# Nanobody design review: a DUF3489 domain-containing protein

The target, a DUF3489 domain-containing protein from Alphaproteobacteria, is rich in lysine and arginine. These side chains are long, mobile and well hydrated, so a binder that covers them must make up for the water and the freedom of movement they lose.

Target sequence: MEPTMTKKATAGPGKKKHKTATASAGGPETKLSQLESLLRRKEGATIAQIAAALDWQPHSVRGAMSGSLKKKQGLTISNQMTEDGRRVYRIA

Starting nanobody (VHH) sequence: EVQLVESGGGVVQPGRSLRLSCAASGFTQSDYDMHWVRQAPGKGLEWIGNIESDGSTYYNPSLKSLVTISRDDSTNTLYLQMNSLRAEDTAIYYCARENEETGYIPNAYWGKGTLVTVSS

Computed backbone of the complex, before any changes:
């Protein structure tokens, strides 16, 4: 639903969640499903790649990997450093 | 101001263990992904591992049996335990706070490094 997070991030007074319910703001094949798909690629994904693809802030990507994928779903997420210094994440 | 100061380096004999420390100031290190990286003479940077804000640790597969990363939140200090040191472990060891915007370690906040020399 929300294509540009910055456009509505500060809208409305206080905690008027434009998503009036928690977790209801996902697109088709939820953002979590898209995140998982990116992490299952052979090349994996960097935080920047995921953030751009999902239109999320980097901290939201990290939170979803830690809370939703690792803790709730029990997935093993590995990361490796490329030779040029980028951290690439994969689902093992 | 963000500062990272490594300590604990020095000359050690092969086979020995050594624990490096990284004192952080100007930020709370448990809020960030913190990394250890080393650079041997004449070589590029080699990532050792990290500890994420949630406490999860990840290691370079070639080093994972030899190193352990931990932290003490009460002293805002990151540690690197190294075991069974070899001459090839001679390097300057850096701690680094990852730049959350990029995940690109060269753009991290780097300490000044501590030299470990493994020599008999």

Every structure and outcome here is computed, and none has been confirmed by experiment. Residues are numbered sequentially along each chain, without an antibody numbering scheme. All edits are to the binder, and each candidate is compared with the parent sequence, the best design up to that point.

## The CDR loops

The first candidate is Tyr58Asn/Pro106Glu, and its predicted affinity for the target worsens. It trades an aromatic ring in CDR2 for a small amide, and a rigid proline in CDR3 for a flexible acid. Neither it nor the starting design can be placed reliably on the target, so contacts cannot explain the result.

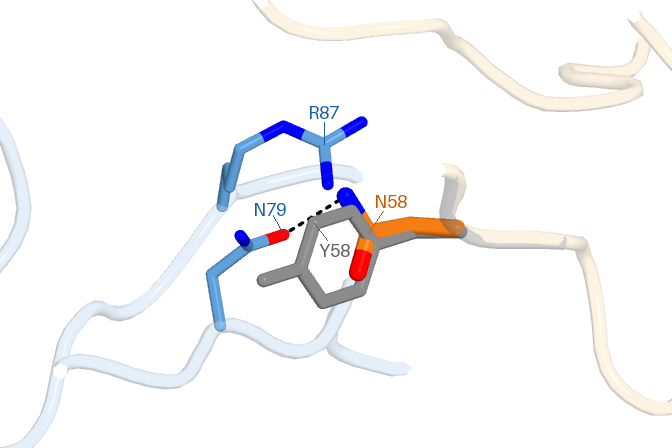
Tyr58Asn near target Asn79 and Arg87, with the old binder overlaid on the new pose, the old side chain gray, the new one orange and target residues blue. Throughout, dashed lines are the polar contacts of just the one model drawn; the text follows the consensus of the predictions, so the two can differ.

Pro106Glu alone performs worse than the parent sequence in the prediction. The binding geometry remains uncertain, but in this background the CDR3 edit is unfavorable by itself.

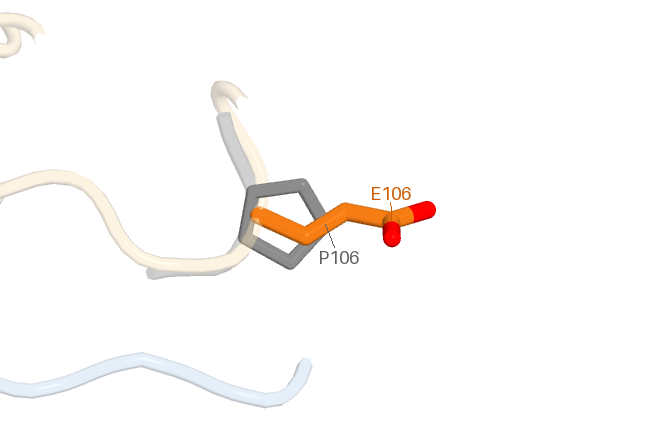
Pro106Glu in overlay, with no target residue near enough to be drawn.

Versus the parent sequence, Gly103Pro/Tyr104Glu/Ile105Phe is predicted to be the weaker binder. It alters backbone freedom, charge and bulk along one stretch of CDR3, and no dependable pose shows which change matters.

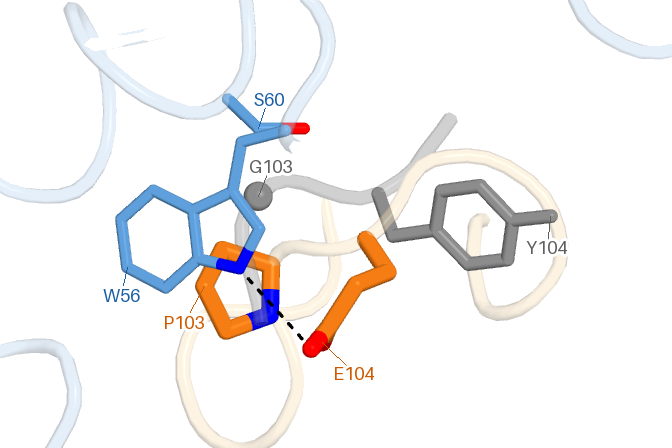
Gly103Pro and Tyr104Glu in overlay, with target Trp56 and Ser60.

I read Ser56His/Tyr58Lys as a loss for predicted binding. Adding lysine to CDR2 may be unhelpful against a basic protein, but that is a guess, since the edits come together and the complex stays poorly defined.

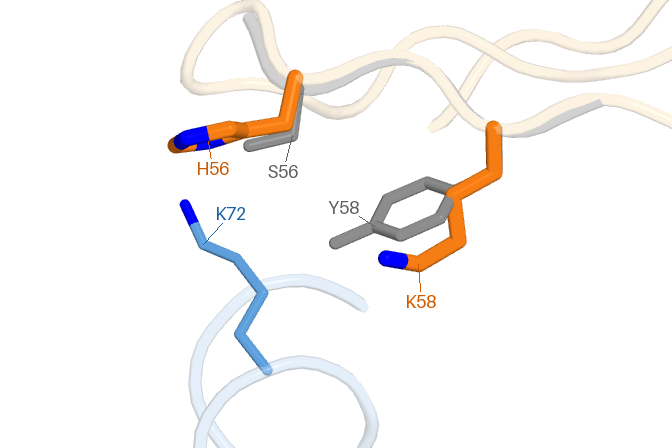
Ser56His and Tyr58Lys in overlay, with target Lys72.

With Gly103Tyr, computed affinity stays about the same. A large ring at this CDR3 position does not settle the binder into a clear orientation, and the edit is not kept.

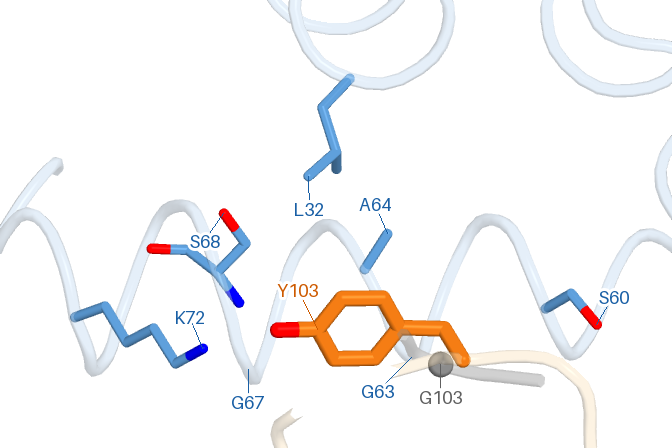
Gly103Tyr in overlay, with target residues including Leu32, Ser60, Ala64 and Lys72.

The Asp33Glu candidate is modelled to perform worse than the parent sequence, which is still the starting design. The edit keeps the negative charge in CDR1 and lengthens the side chain by one methylene. Reach may therefore matter here, although there are no trustworthy contacts to compare.

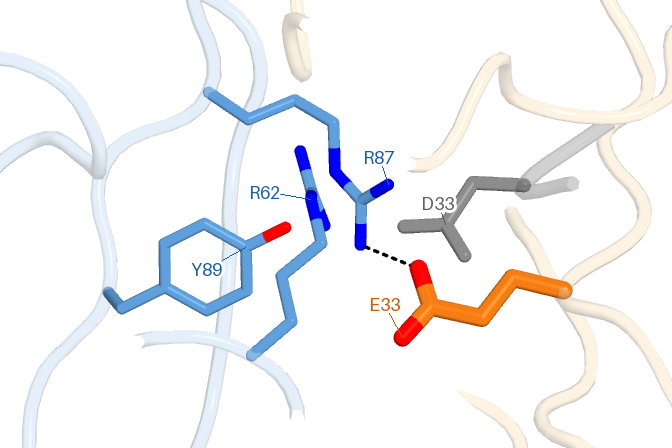
Asp33Glu with target Arg62, Arg87 and Tyr89.

## CDR2, CDR3 and the target's strands

Tyr58Asn/Tyr104Gly is predicted to bind more strongly than the parent sequence, and takes its place. The binder now has a credible pose. Its Asn58 lies against Asn79 in a target strand and hydrogen-bonds to that residue's backbone, while its Gly104 only grazes target Met81, Gly85 and Arg87.

A small amide suits exposed strand backbone, and removing the CDR3 ring may let that loop approach. Neither edit can take sole credit, and Tyr58Asn also appears in the unsuccessful first candidate.

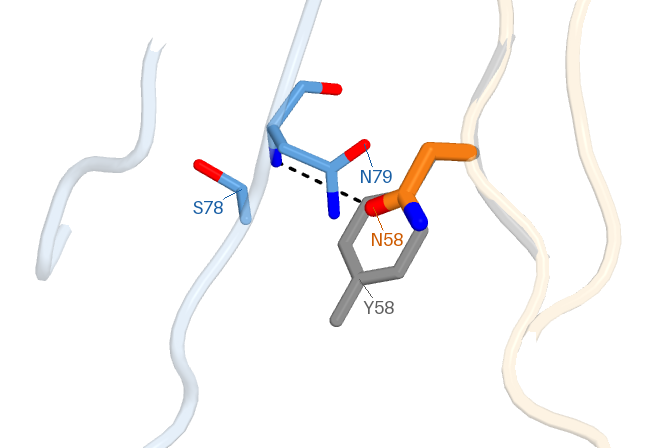
Tyr58Asn in overlay, with target Ser78 and Asn79.

Asn50His/Glu101Ile amounts to a large loss for predicted binding. In the parent sequence, Asn50 of CDR2 hydrogen-bonds to target Asn79, and Glu101 of CDR3 brushes target Pro58. After the edits, the pose is no longer reliable. The bulkier histidine may fit poorly, or the lost negative charge may matter.

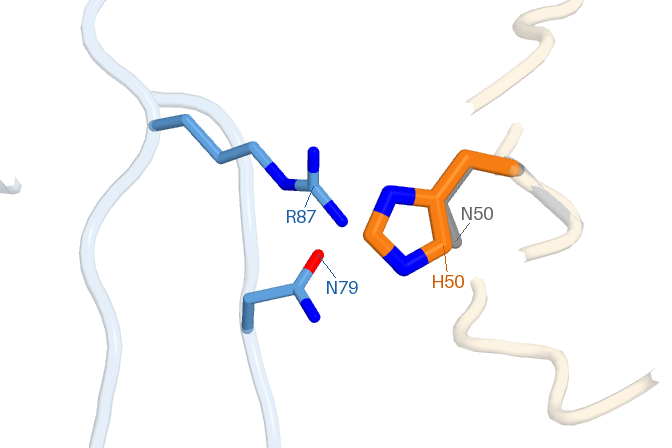
Asn50His laid onto the parent sequence's pose, with target Asn79 and Arg87.

With Asn50Val, predicted affinity improves, and the edit is carried forward. Binder position 50 gives up its hydrogen bond to target Asn79 and rests against target Arg87, while binder Tyr59 gains a backbone hydrogen bond to target Gln80. The bond from position 50 thus appears dispensable in this background. A compact nonpolar group may serve because arginine offers packing surface as well as charge.

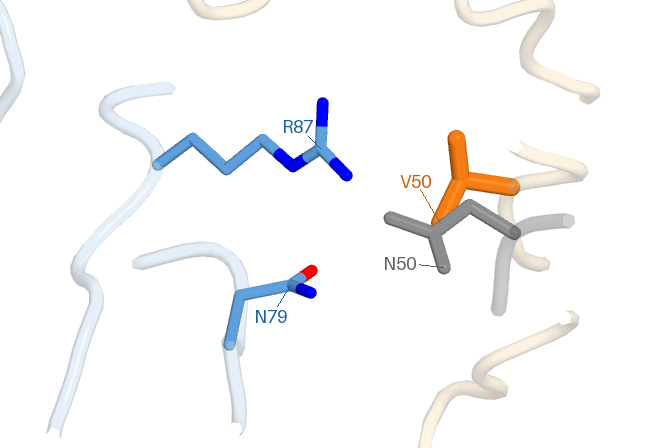
Asn50Val with target Asn79 and Arg87.

Gln29Phe/Pro106Glu outperforms the parent sequence in the prediction, and both edits are kept. Position 29 in CDR1 has no consistent target contact with either side chain. Binder Pro106 lies against target Gly85, whereas Glu106 forms a backbone-to-backbone hydrogen bond with it. Binder Ile105 also gains packing against that glycine, and binder Asp33 loses its packing against target Arg87.

Proline lacks a backbone NH, so replacing it may allow the new bond. The same edit is unfavorable in the starting design, however, so any benefit would depend on the surrounding sequence and pose. An indirect contribution from binder Phe29 cannot be excluded.

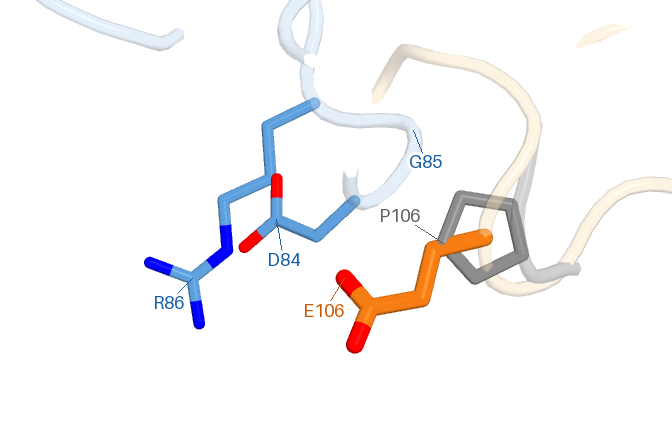
Pro106Glu with target Asp84, Gly85 and Arg86.

## Around target Pro58 and Asn79

Versus the parent sequence, Thr102Phe is expected to be the weaker binder. Thr102 in CDR3 just reaches target Ala48, while the phenylalanine presses against target Ala48 and Pro58 in a different pose. Accommodating the ring may cost more across the interface than the local packing returns, and threonine stays.

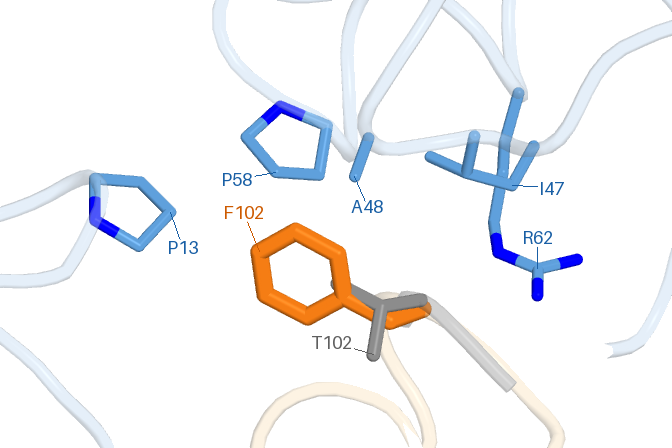
Thr102Phe in overlay, with target residues including Ile47, Ala48, Pro58 and Arg62.

I count Val50Asn/Asn58Ser/Glu101Asp as a gain for predicted binding, and it becomes the parent sequence. Binder position 50 exchanges packing against target Arg87 for its earlier hydrogen bond to target Asn79. Binder Ser58 keeps a hydrogen bond to that asparagine, though it loses the packing and the bond to its backbone. Where binder Glu101 rests on target Pro58, the shorter Asp101 only skims target Ile47 and Pro58.

The pose shifts, bringing framework Trp47 against target Gln80. The lighter contacts at the edited positions do not explain the gain, which may come from better overall seating. Nor does this combination show that asparagine alone beats valine at position 50.

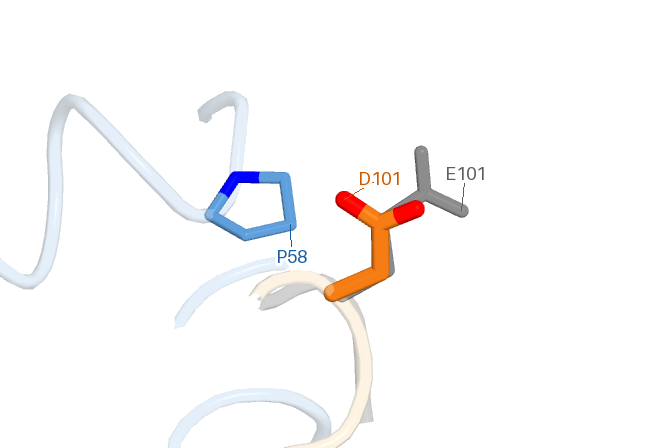
Glu101Asp with target Pro58.

With His35Met/Ser58Gln, computed affinity falls. His35 in CDR1 lightly touches target Met81 and Arg87, and methionine retains only the faint Met81 contact. Binder Gln58 lies against target Asn79 and directs its hydrogen bond to target Arg87 instead.

As the pose shifts, binder Asn50 loses its hydrogen bond to target Asn79, binder Glu52 its salt bridge to target Lys70, and binder Pro61 its packing against target Gln80. That wider disruption plausibly explains the loss, though either edit could cause it.

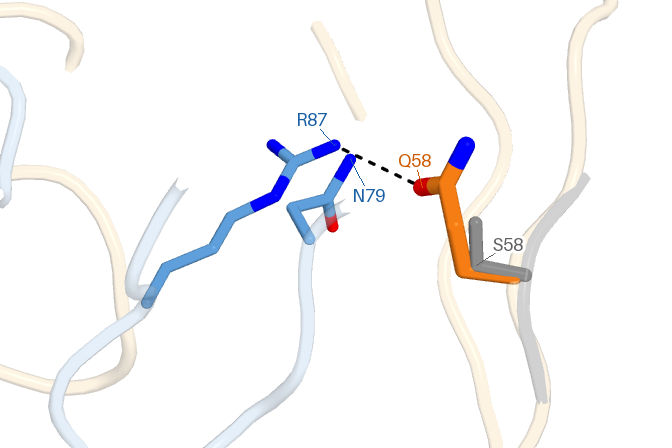
Ser58Gln in overlay, with target Asn79 and Arg87.

## Around target Arg62, Lys70 and Arg87

Asp33Glu/Glu52Ala/Gly103Pro is modelled to perform far worse than the parent sequence. Before the edits, binder Asp33 forms salt bridges with target Arg62 and Arg87, binder Glu52 pairs with target Lys70 and Arg87, and binder Gly103 grazes the arginines. Afterwards, no convincing pose remains. Lengthening one acid, removing another and stiffening CDR3 could each upset this charged network.

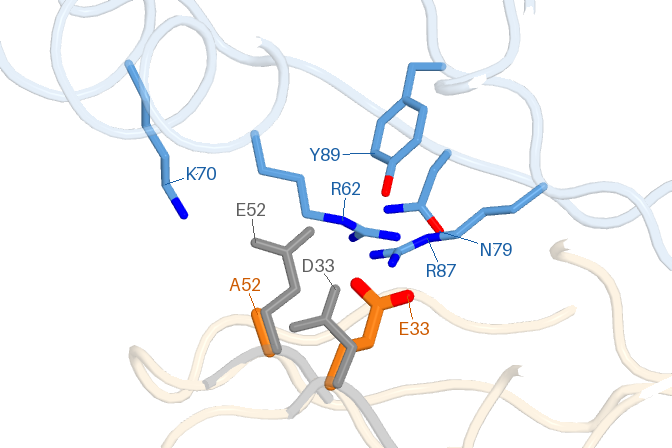
Asp33Glu and Glu52Ala laid onto the parent sequence's pose, with target residues including Arg62, Lys70 and Arg87.

Versus the parent sequence, Asp33Thr/Tyr59Phe/Glu98Asp is predicted to be much the weaker binder. It removes the charge of binder Asp33 and shortens Glu98 in CDR3, both salt-bridge partners of target Arg62 and Arg87, and the complex becomes ill-defined. Binder Tyr59 makes a backbone hydrogen bond to target Gln80, which phenylalanine could in principle preserve. The acid edits are therefore the likelier causes, although neither is isolated.

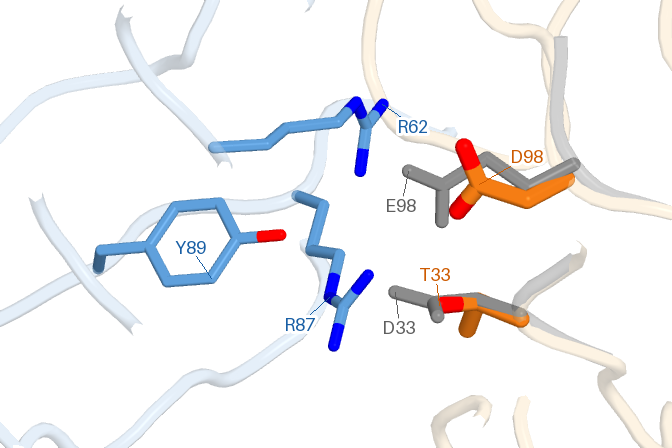
Asp33Thr and Glu98Asp laid onto the parent sequence's pose, with target Arg62, Arg87 and Tyr89.

I see His35Trp as a gain for predicted binding, and it is carried forward. Tryptophan packs against target Met81 and Arg87, which histidine scarcely reaches. Its broad, flat ring suits both methionine and arginine, and probably fills space that histidine or methionine at this position leaves open.

The pose shifts, and target Arg87 gains a hydrogen bond from binder Asn50 and another with the backbone of binder Gly103. In exchange, target Gln80 loses its hydrogen bond with binder Tyr59 and its packing with binder Pro61, and target Gly85 loses a backbone hydrogen bond with binder Ile105.

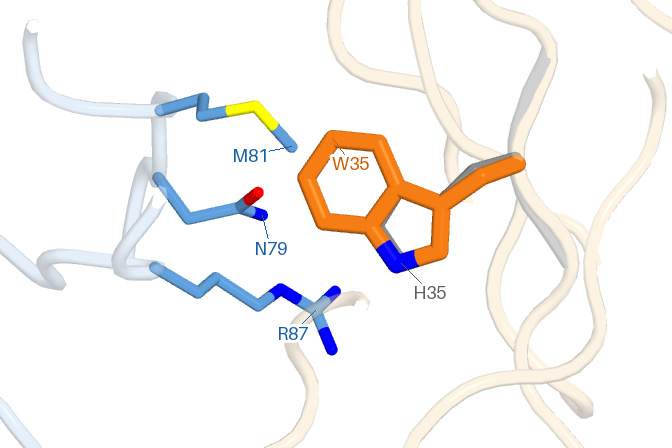
His35Trp in overlay, with target Asn79, Met81 and Arg87.

With Asp31Trp/Ser56Glu/Tyr109Asn, predicted affinity drops sharply. Of the original binder residues, only Ser56 has a persistent contact, a hydrogen bond to target Lys70, and the candidate cannot be placed with confidence. Glutamate complements lysine in charge but may be too long here, or too close to the other CDR2 acids. The edits at position 31 in CDR1 and position 109 in CDR3 could also disturb loop shape.

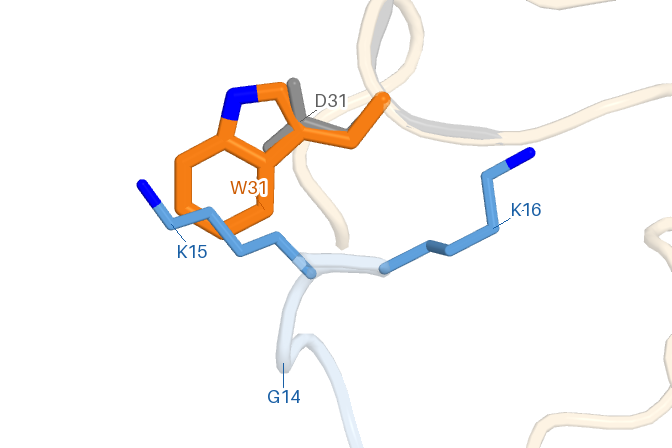
Asp31Trp laid onto the parent sequence's pose, with target Gly14, Lys15 and Lys16.

## The whole interface

The best design overall is the His35Trp candidate, which differs from the start by Gln29Phe/His35Trp/Tyr58Ser/Glu101Asp/Tyr104Gly/Pro106Glu. It is predicted to bind far better than the starting design, and its interface is modelled with confidence.

Final sequence: EVQLVESGGGVVQPGRSLRLSCAASGFTFSDYDMWWVRQAPGKGLEWIGNIESDGSTSYNPSLKSLVTISRDDSTNTLYLQMNSLRAEDTAIYYCARENEDTGGIENAYWGKGTLVTVSS

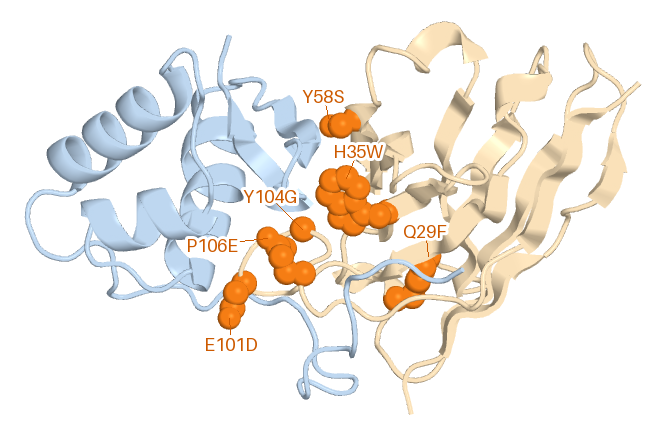
The final complex, with the target pale blue, the binder pale orange and the side chains that differ from the start as orange spheres.

The predictions favor a binder that meets the target's basic residues with well-placed acids. Binder Asp33 and Glu98 pair with target Arg62 and Arg87, and binder Glu52 bridges target Lys70 and Arg87. Binder Asp54 adds a salt bridge to that lysine, and binder Ser56 a hydrogen bond.

Along the target's strands, they favor aromatic packing beside small polar groups. Binder Trp35 covers target Met81 and Arg87, with binder Trp47 and Ile105 also against the methionine. Binder Asn50 and Ser58 hydrogen-bond to target Asn79, although valine also serves at position 50 in an earlier background. In CDR3, the favored design has Asp101 against target Pro58, the Gly103 backbone bonded to target Arg87, glycine at 104 and glutamate in place of proline at 106.

The predictions disfavor glutamate at binder position 33 and phenylalanine at 102, each tested alone. On the weaker evidence of combined edits, they also argue against removing or shortening the salt-bridging acids, putting proline at 103, or placing larger side chains at 50, 56 and 58.